# Reading a nanobody interface, edit by edit

The starting design is a nanobody (VHH) that lies against a bacterial cysteine hydrolase family protein, making contact mainly through CDR3, with help from CDR2 and the framework. Everything said here about structures and outcomes is computed, not measured.

Target: MTLRAIGIDTALIIIDLQQGTAKNPFIHPIGGVIENASKLVTVFRRHQFPVVFISFRPNARPSRNDSIKTGAQEAPVDFLSPLPALHPAPGDILIEKTTWSAFAGTELDPILKERGITRLVLAGVATSIGVESSARAAYDLGYGLVVVSDAITDLRRETHDNSLERVFPIIAEIGLTVDVIGAFED

Starting binder: QVQLQESGGGLVQPGGSLRLSCAASGLTLSEFAVSWYRQAPGKERELVATTDAGDTSIQYADSVKGRFTISRDNAKNTVSLQMNSLKPEDTAVYYCNLMRFEYYQYSFYWGQGTQVTVSS

Numbering is sequential along each chain, not by an antibody scheme. Binder Y106 and F108 rest against target P58 and F79, while binder Y37, T50 and M99 surround target K23. Edits are always in the binder, and each design is compared with the parent, the best design so far.

## 1. Position 52

Q: D52 in CDR2 only grazes target K23. What does D52→N do?

A: Predicted binding is improved, and this design becomes the parent. N52 brushes target K23 and P25. Removing a negative charge beside a lysine is not an obvious gain, and these faint contacts do not explain it.

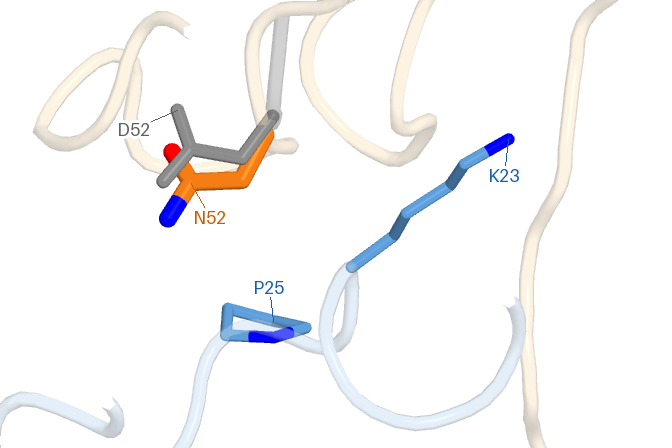
D52→N beside target K23 and P25, with the old side chain gray, the new one orange and target residues blue. These views use one predicted model apiece and draw its polar contacts as dashes; some don't hold up in repeat predictions, and the text doesn't count them.

## 2. Positions 57, 99 and 102

Q: M99 in CDR3 packs against target K23 and F79, while S57 in CDR2 and E102 in CDR3 have no stable contact. How does S57→Y + M99→Q + E102→R fare?

A: It scores above the parent, and all three edits carry forward. Y57 reaches target A22 and I30, Q99 hydrogen-bonds to the backbone of target G20, and R102 stays free. Binder Q59 also gains a hydrogen bond to target Q19. The added hydrophobic cover and polar bonds plausibly help, though no single edit can be credited.

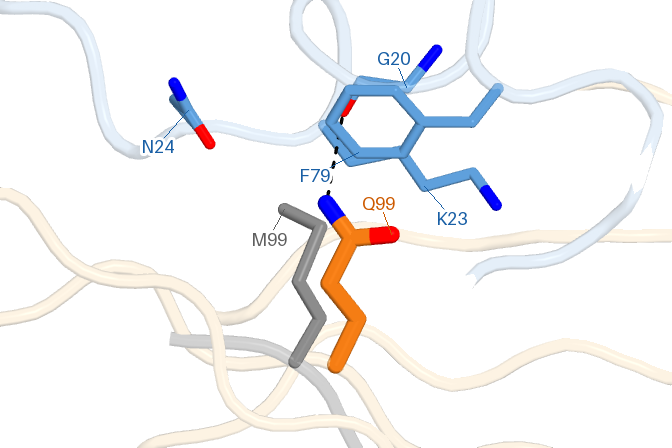
M99→Q among target G20, K23, N24 and F79.

## 3. Position 102

Q: R102 makes no lasting contact with the target. What follows from the reversal R102→E?

A: Predicted binding is unchanged, so the parent stays. E102 is equally unengaged. Charge seems to matter little here, which suggests that the previous gain came from positions 57, 99 or both.

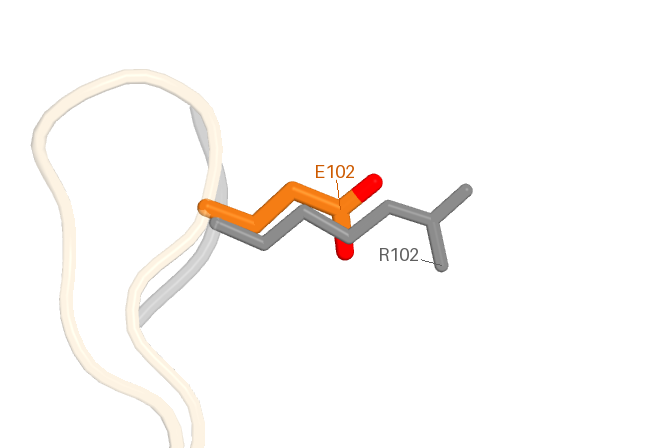
R102→E, with no target residue near enough to draw.

## 4. Position 50

Q: T50 in CDR2 lies against target K23. What is the effect of T50→I?

A: The design scores level with the parent, which is kept. I50 still meets target K23 and binder Q99 joins it, but binder Q59 loses its bond to target Q19. Either branched side chain appears to suit the lysine's hydrocarbon stem.

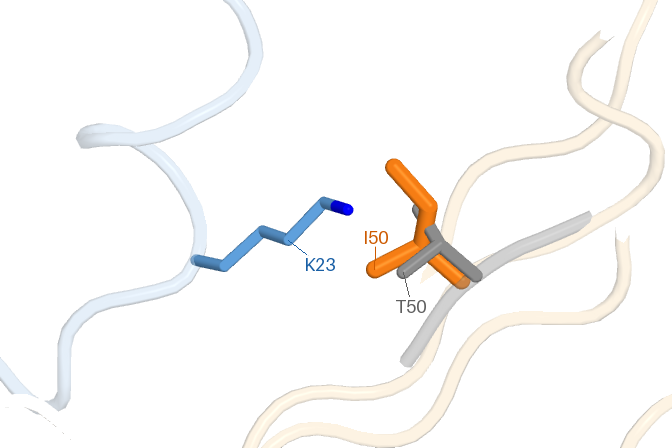
T50→I next to target K23.

## 5. Positions 103, 106 and 108

Q: In CDR3, Y103 is free. Y106 hydrogen-bonds to target N24 and N59 and contacts F56, P58 and F79. F108 covers target P58, Q73 through P76, and F79. What about Y103→W + Y106→W + F108→L?

A: Predicted binding is greatly reduced, and the edits are dropped. The binder has no reliable modelled placement, so new contacts cannot be read. Enlarging one well-packed ring while replacing its neighbour may spoil their shared fit.

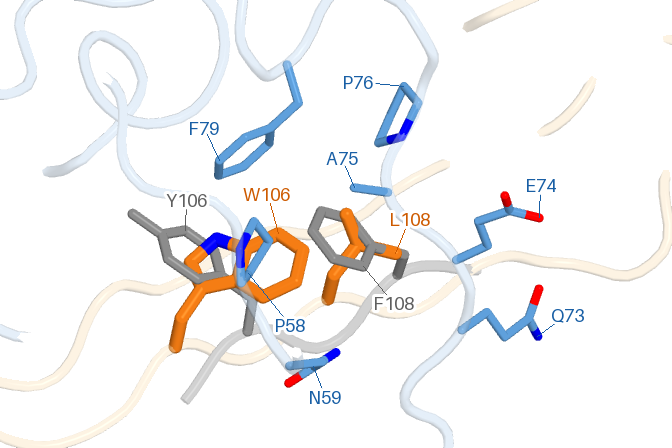
Y106→W + F108→L, with target P58, N59, P76 and F79 among the residues drawn.

## 6. Positions 33, 57 and 103

Q: A33 in CDR1 touches target K23, Y57 covers target A22 and I30, and Y103 has no regular partner. How does A33→G + Y57→N + Y103→D compare?

A: It scores below the parent and is set aside. G33 hardly reaches target K23, N57 keeps only I30, and D103 is free. Binder A53 gains a backbone bond to target K23, but binder T50 and Q59 lose their contacts. Thinner hydrophobic packing is a likely cost.

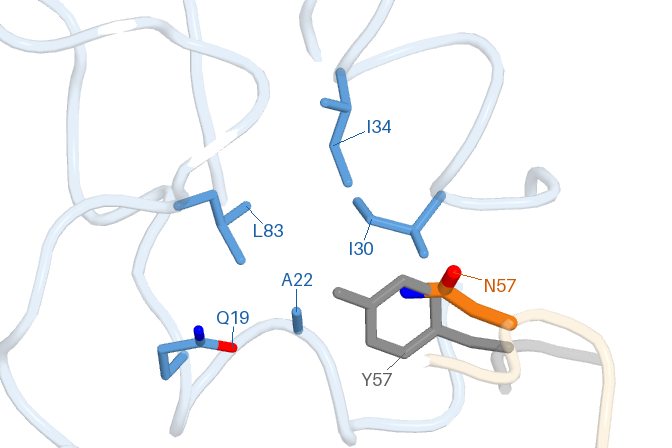
Y57→N near target Q19, A22, I30, I34 and L83.

## 7. Positions 57, 106 and 109

Q: Y57 meets target A22 and I30, Y106 sits among target N24, F56, P58 and F79, and Y109 in CDR3 bonds to the backbone of target T70 and touches G71. What does Y57→W + Y106→N + Y109→V do?

A: The combination is predicted to impair binding, so the parent stands. W57 adds target I34 and L83, but N106 gives up N24 and F56, and V109 loses contact. Binder F108 also lets go of target Q73. The losses in CDR3 probably outweigh any benefit from the broader ring at 57.

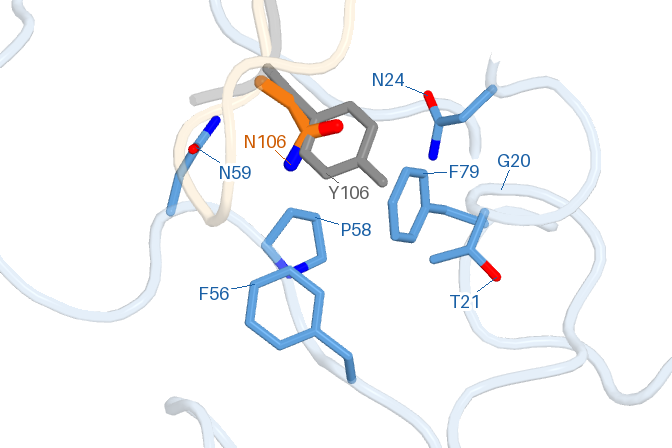
Y106→N facing target N24, F56, P58, N59 and F79.

## 8. Position 105

Q: Q105 in CDR3 skims target N59, S63, S67 and I68. Where does Q105→E leave the design?

A: Predicted binding is essentially unchanged, and Q105 is retained. E105 hydrogen-bonds to target S63 and touches S67, while binder Y109 leaves target G71. The bond may merely repay the cost of drawing a carboxylate away from water.

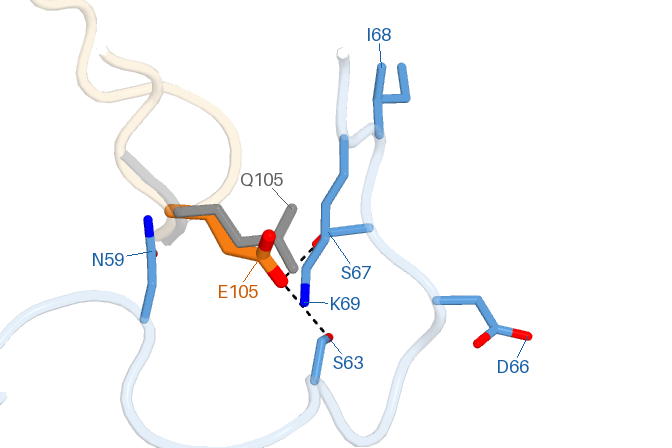
Q105→E near target N59, S63, S67 and I68.

## 9. Positions 53, 101 and 103

Q: A53 in CDR2 and Y103 lack steady partners, while F101 in CDR3 contacts target N24 and L155. What comes of A53→V + F101→L + Y103→D?

A: These edits are predicted to improve binding, giving a new parent. V53 rests on target P25 and forms a backbone-to-backbone hydrogen bond with K23. L101 keeps only target N24, and D103 grazes S63. Binder Y57 trades target A22 for G31, and binder Q99 picks up target F79. A better seated CDR2 could explain the gain, but the edits are not tested separately.

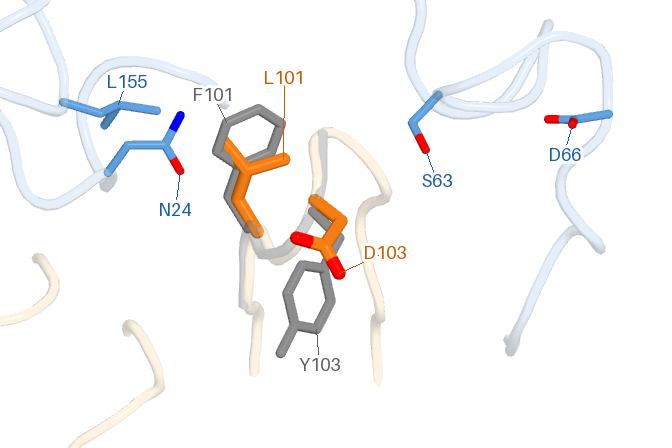
F101→L + Y103→D with target N24, S63, D66 and L155.

## 10. Position 105

Q: In this parent, Q105 leans on target P62 and S63. What does Q105→E do here?

A: The design scores about even with the parent and is not adopted. E105 again hydrogen-bonds to target S63, but no longer packs against P62. In both settings, an extra hydrogen bond brings no predicted advantage.

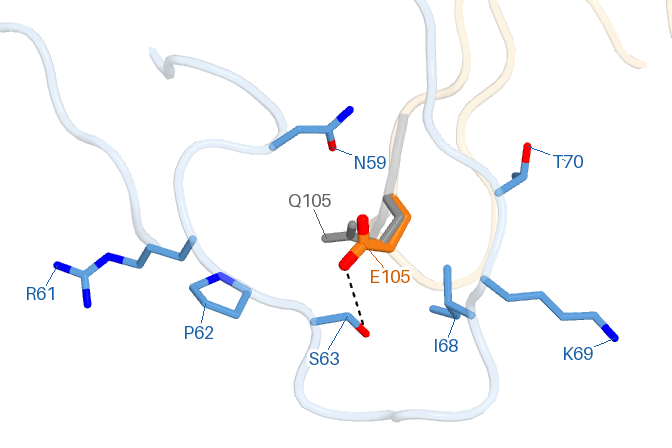
Q105→E beside target N59, R61, P62 and S63.

## 11. Positions 53, 57 and 104

Q: V53 meets target K23 and P25, Y57 covers target I30, G31 and I34, and Y104 in CDR3 lies on target I129 and L155. How does V53→T + Y57→F + Y104→W fare?

A: Predicted binding is unchanged, and the parent remains. Each new residue keeps the old contacts. T53 adds a bond to the backbone of target K23, F57 adds target A22, and W104 adds target A126. These conservative swaps seem to preserve the fit, with the hydroxyl at 57 apparently dispensable.

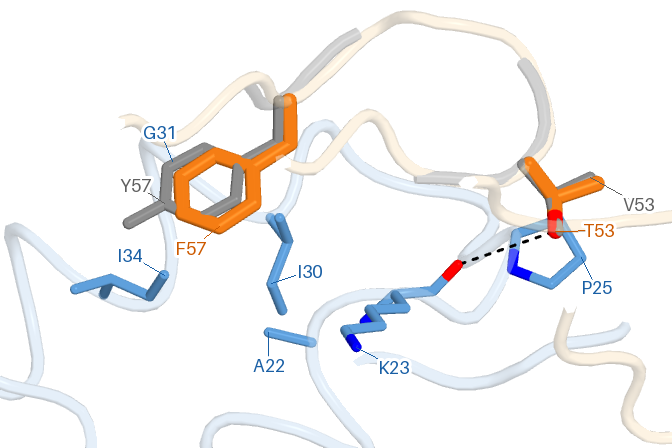
V53→T + Y57→F against target A22, K23, P25, I30, G31 and I34.

## 12. Positions 57, 101 and 106

Q: Y57 lies along target I30, G31 and I34, L101 touches target N24, and Y106 spans target N24, F56, P58 and F79. What follows from Y57→W + L101→Y + Y106→D?

A: This design scores far below the parent and is discarded. W57 reaches target A22 and L83, and Y101 reaches L155. D106 retains only target F79 and the backbone bond to N59. A short, charged side chain is probably a poor match for this largely hydrophobic pocket.

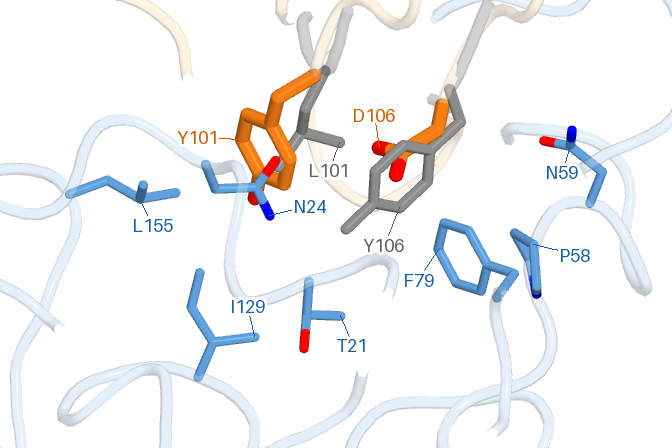
L101→Y + Y106→D near target N24, P58, N59, F79 and L155.

## 13. Positions 52, 59 and 105

Q: N52 contacts target K23, Q59 in CDR2 hydrogen-bonds to target Q19, and Q105 touches target P62 and S63. What is the effect of N52→Y + Q59→L + Q105→W?

A: Predicted binding is sharply reduced, so none carries forward. Y52 spreads over target A22, K23 and I30, L59 cannot make the bond to Q19, and W105 shifts to T70. Unedited residues suffer too: binder V53 loses its bond to target K23, binder Y104 leaves target I129, and binder F108 leaves target P58. The added bulk may displace both loops.

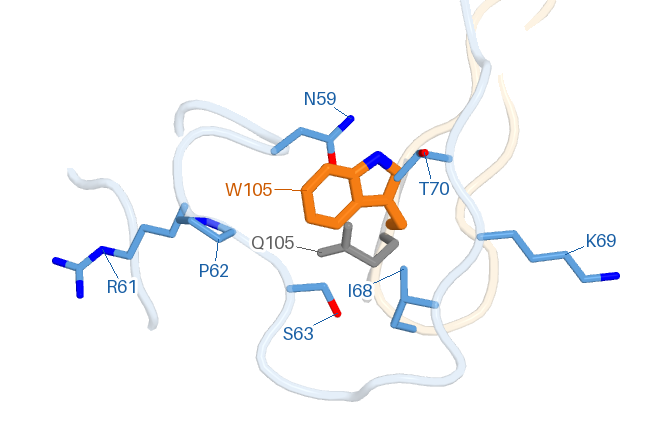
Q105→W near target P62, S63, I68 and T70.

## 14. Position 109

Q: Y109 now only brushes target A72 and Q73. What does Y109→Q do?

A: It scores on a par with the parent, which stays. Q109 grazes target Q73, and binder F108 loses its backbone bond to that residue. Neither the ring at 109 nor that bond appears essential.

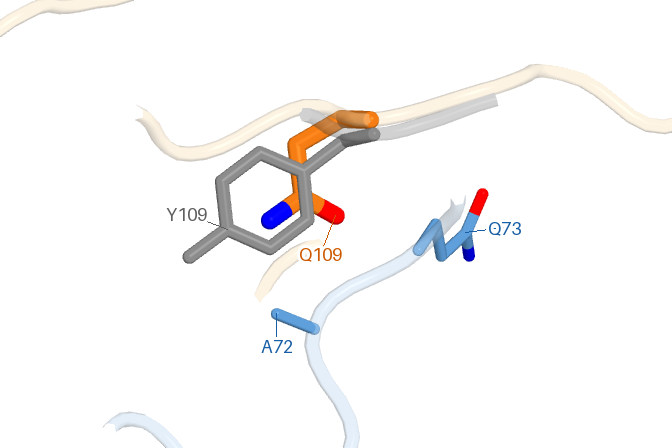
Y109→Q beside target A72 and Q73.

## 15. Position 108

Q: F108 nestles among target P58, Q73 through P76, and F79. How does F108→R compare?

A: It is predicted to impair binding severely and is dropped. No dependable binding arrangement emerges. This lone edit shows how much the prediction depends on position 108. A flexible, charged arginine presumably cannot replace a flat ring against prolines and a phenylalanine, even with the acidic target E74 nearby.

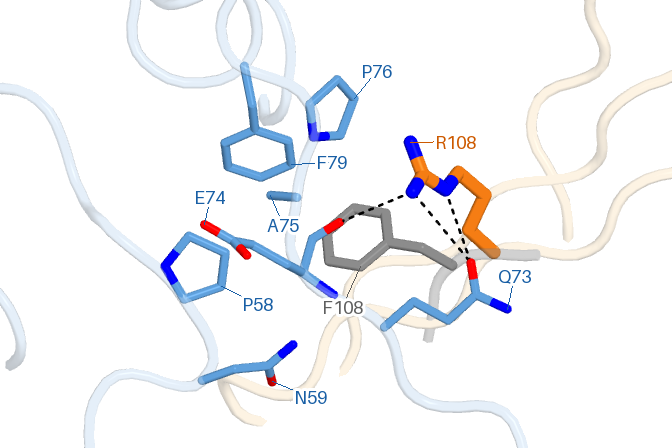
F108→R among target P58, Q73, E74, A75, P76 and F79.

## 16. Positions 50, 57 and 106

Q: T50 touches target K23, Y57 covers target I30, G31 and I34, and Y106 bonds to target N24 while contacting F56, P58 and F79. What comes of T50→H + Y57→W + Y106→I?

A: The design scores far below the parent, which is retained. H50 still meets target K23, and W57 again reaches L83. I106 keeps only target F79 and the backbone bond to N59, suggesting that hydrophobicity cannot replace tyrosine's reach and hydroxyl. However, the N, D and I variants at 106 all come with W57, so the blame cannot be divided.

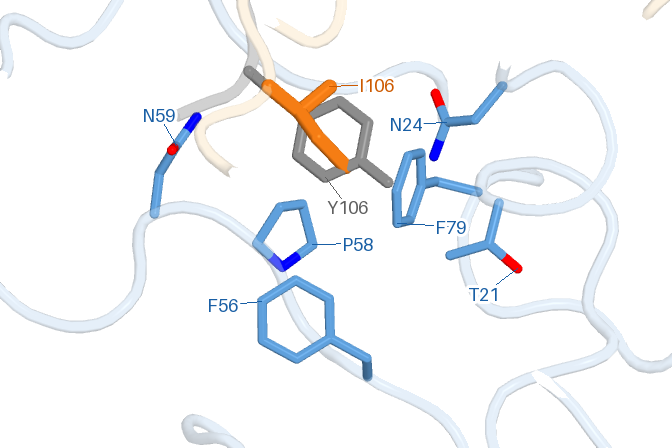
Y106→I facing target N24, F56, P58, N59 and F79.

## What this target wants

Design 9 is the best overall. It scores far above the start, with a confidently predicted interface, and carries D52→N + A53→V + S57→Y + M99→Q + F101→L + E102→R + Y103→D.

Final binder: QVQLQESGGGLVQPGGSLRLSCAASGLTLSEFAVSWYRQAPGKERELVATTNVGDTYIQYADSVKGRFTISRDNAKNTVSLQMNSLKPEDTAVYYCNLQRLRDYQYSFYWGQGTQVTVSS

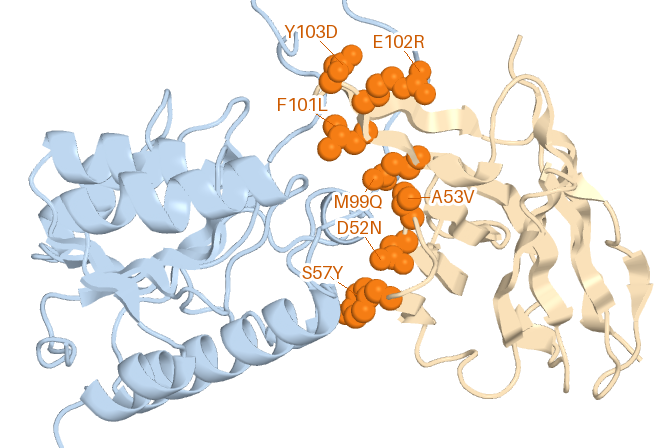
The final complex, with the target pale blue, the binder pale orange and side chains that differ from the start as orange spheres.

The predictions favor keeping binder F108 and Y106 over target P58 and F79, with the tyrosine also bonding to target N24. The evidence is most direct for F108, but every design replacing Y106 also falls behind. Framework Y37 and W110 flank this core at target D78 and P76, though neither is tested.

Around target K23 and P25, the favored design has compact residues: binder A33, S35, T50, N52 and V53. It pairs these with an aromatic ring at binder 57 over target I30 and I34, another at 104 over target I129 and L155, and glutamines at 59 and 99 that bond to target Q19 and G20.

Binder 102, 105 and 109 tolerate the polar swaps tried. The predictions argue against charge or loss of the ring at 106 and 108, and against combining bulky rings at 52 and 105 with leucine at 59. Extra contacts alone do not ensure better predicted binding.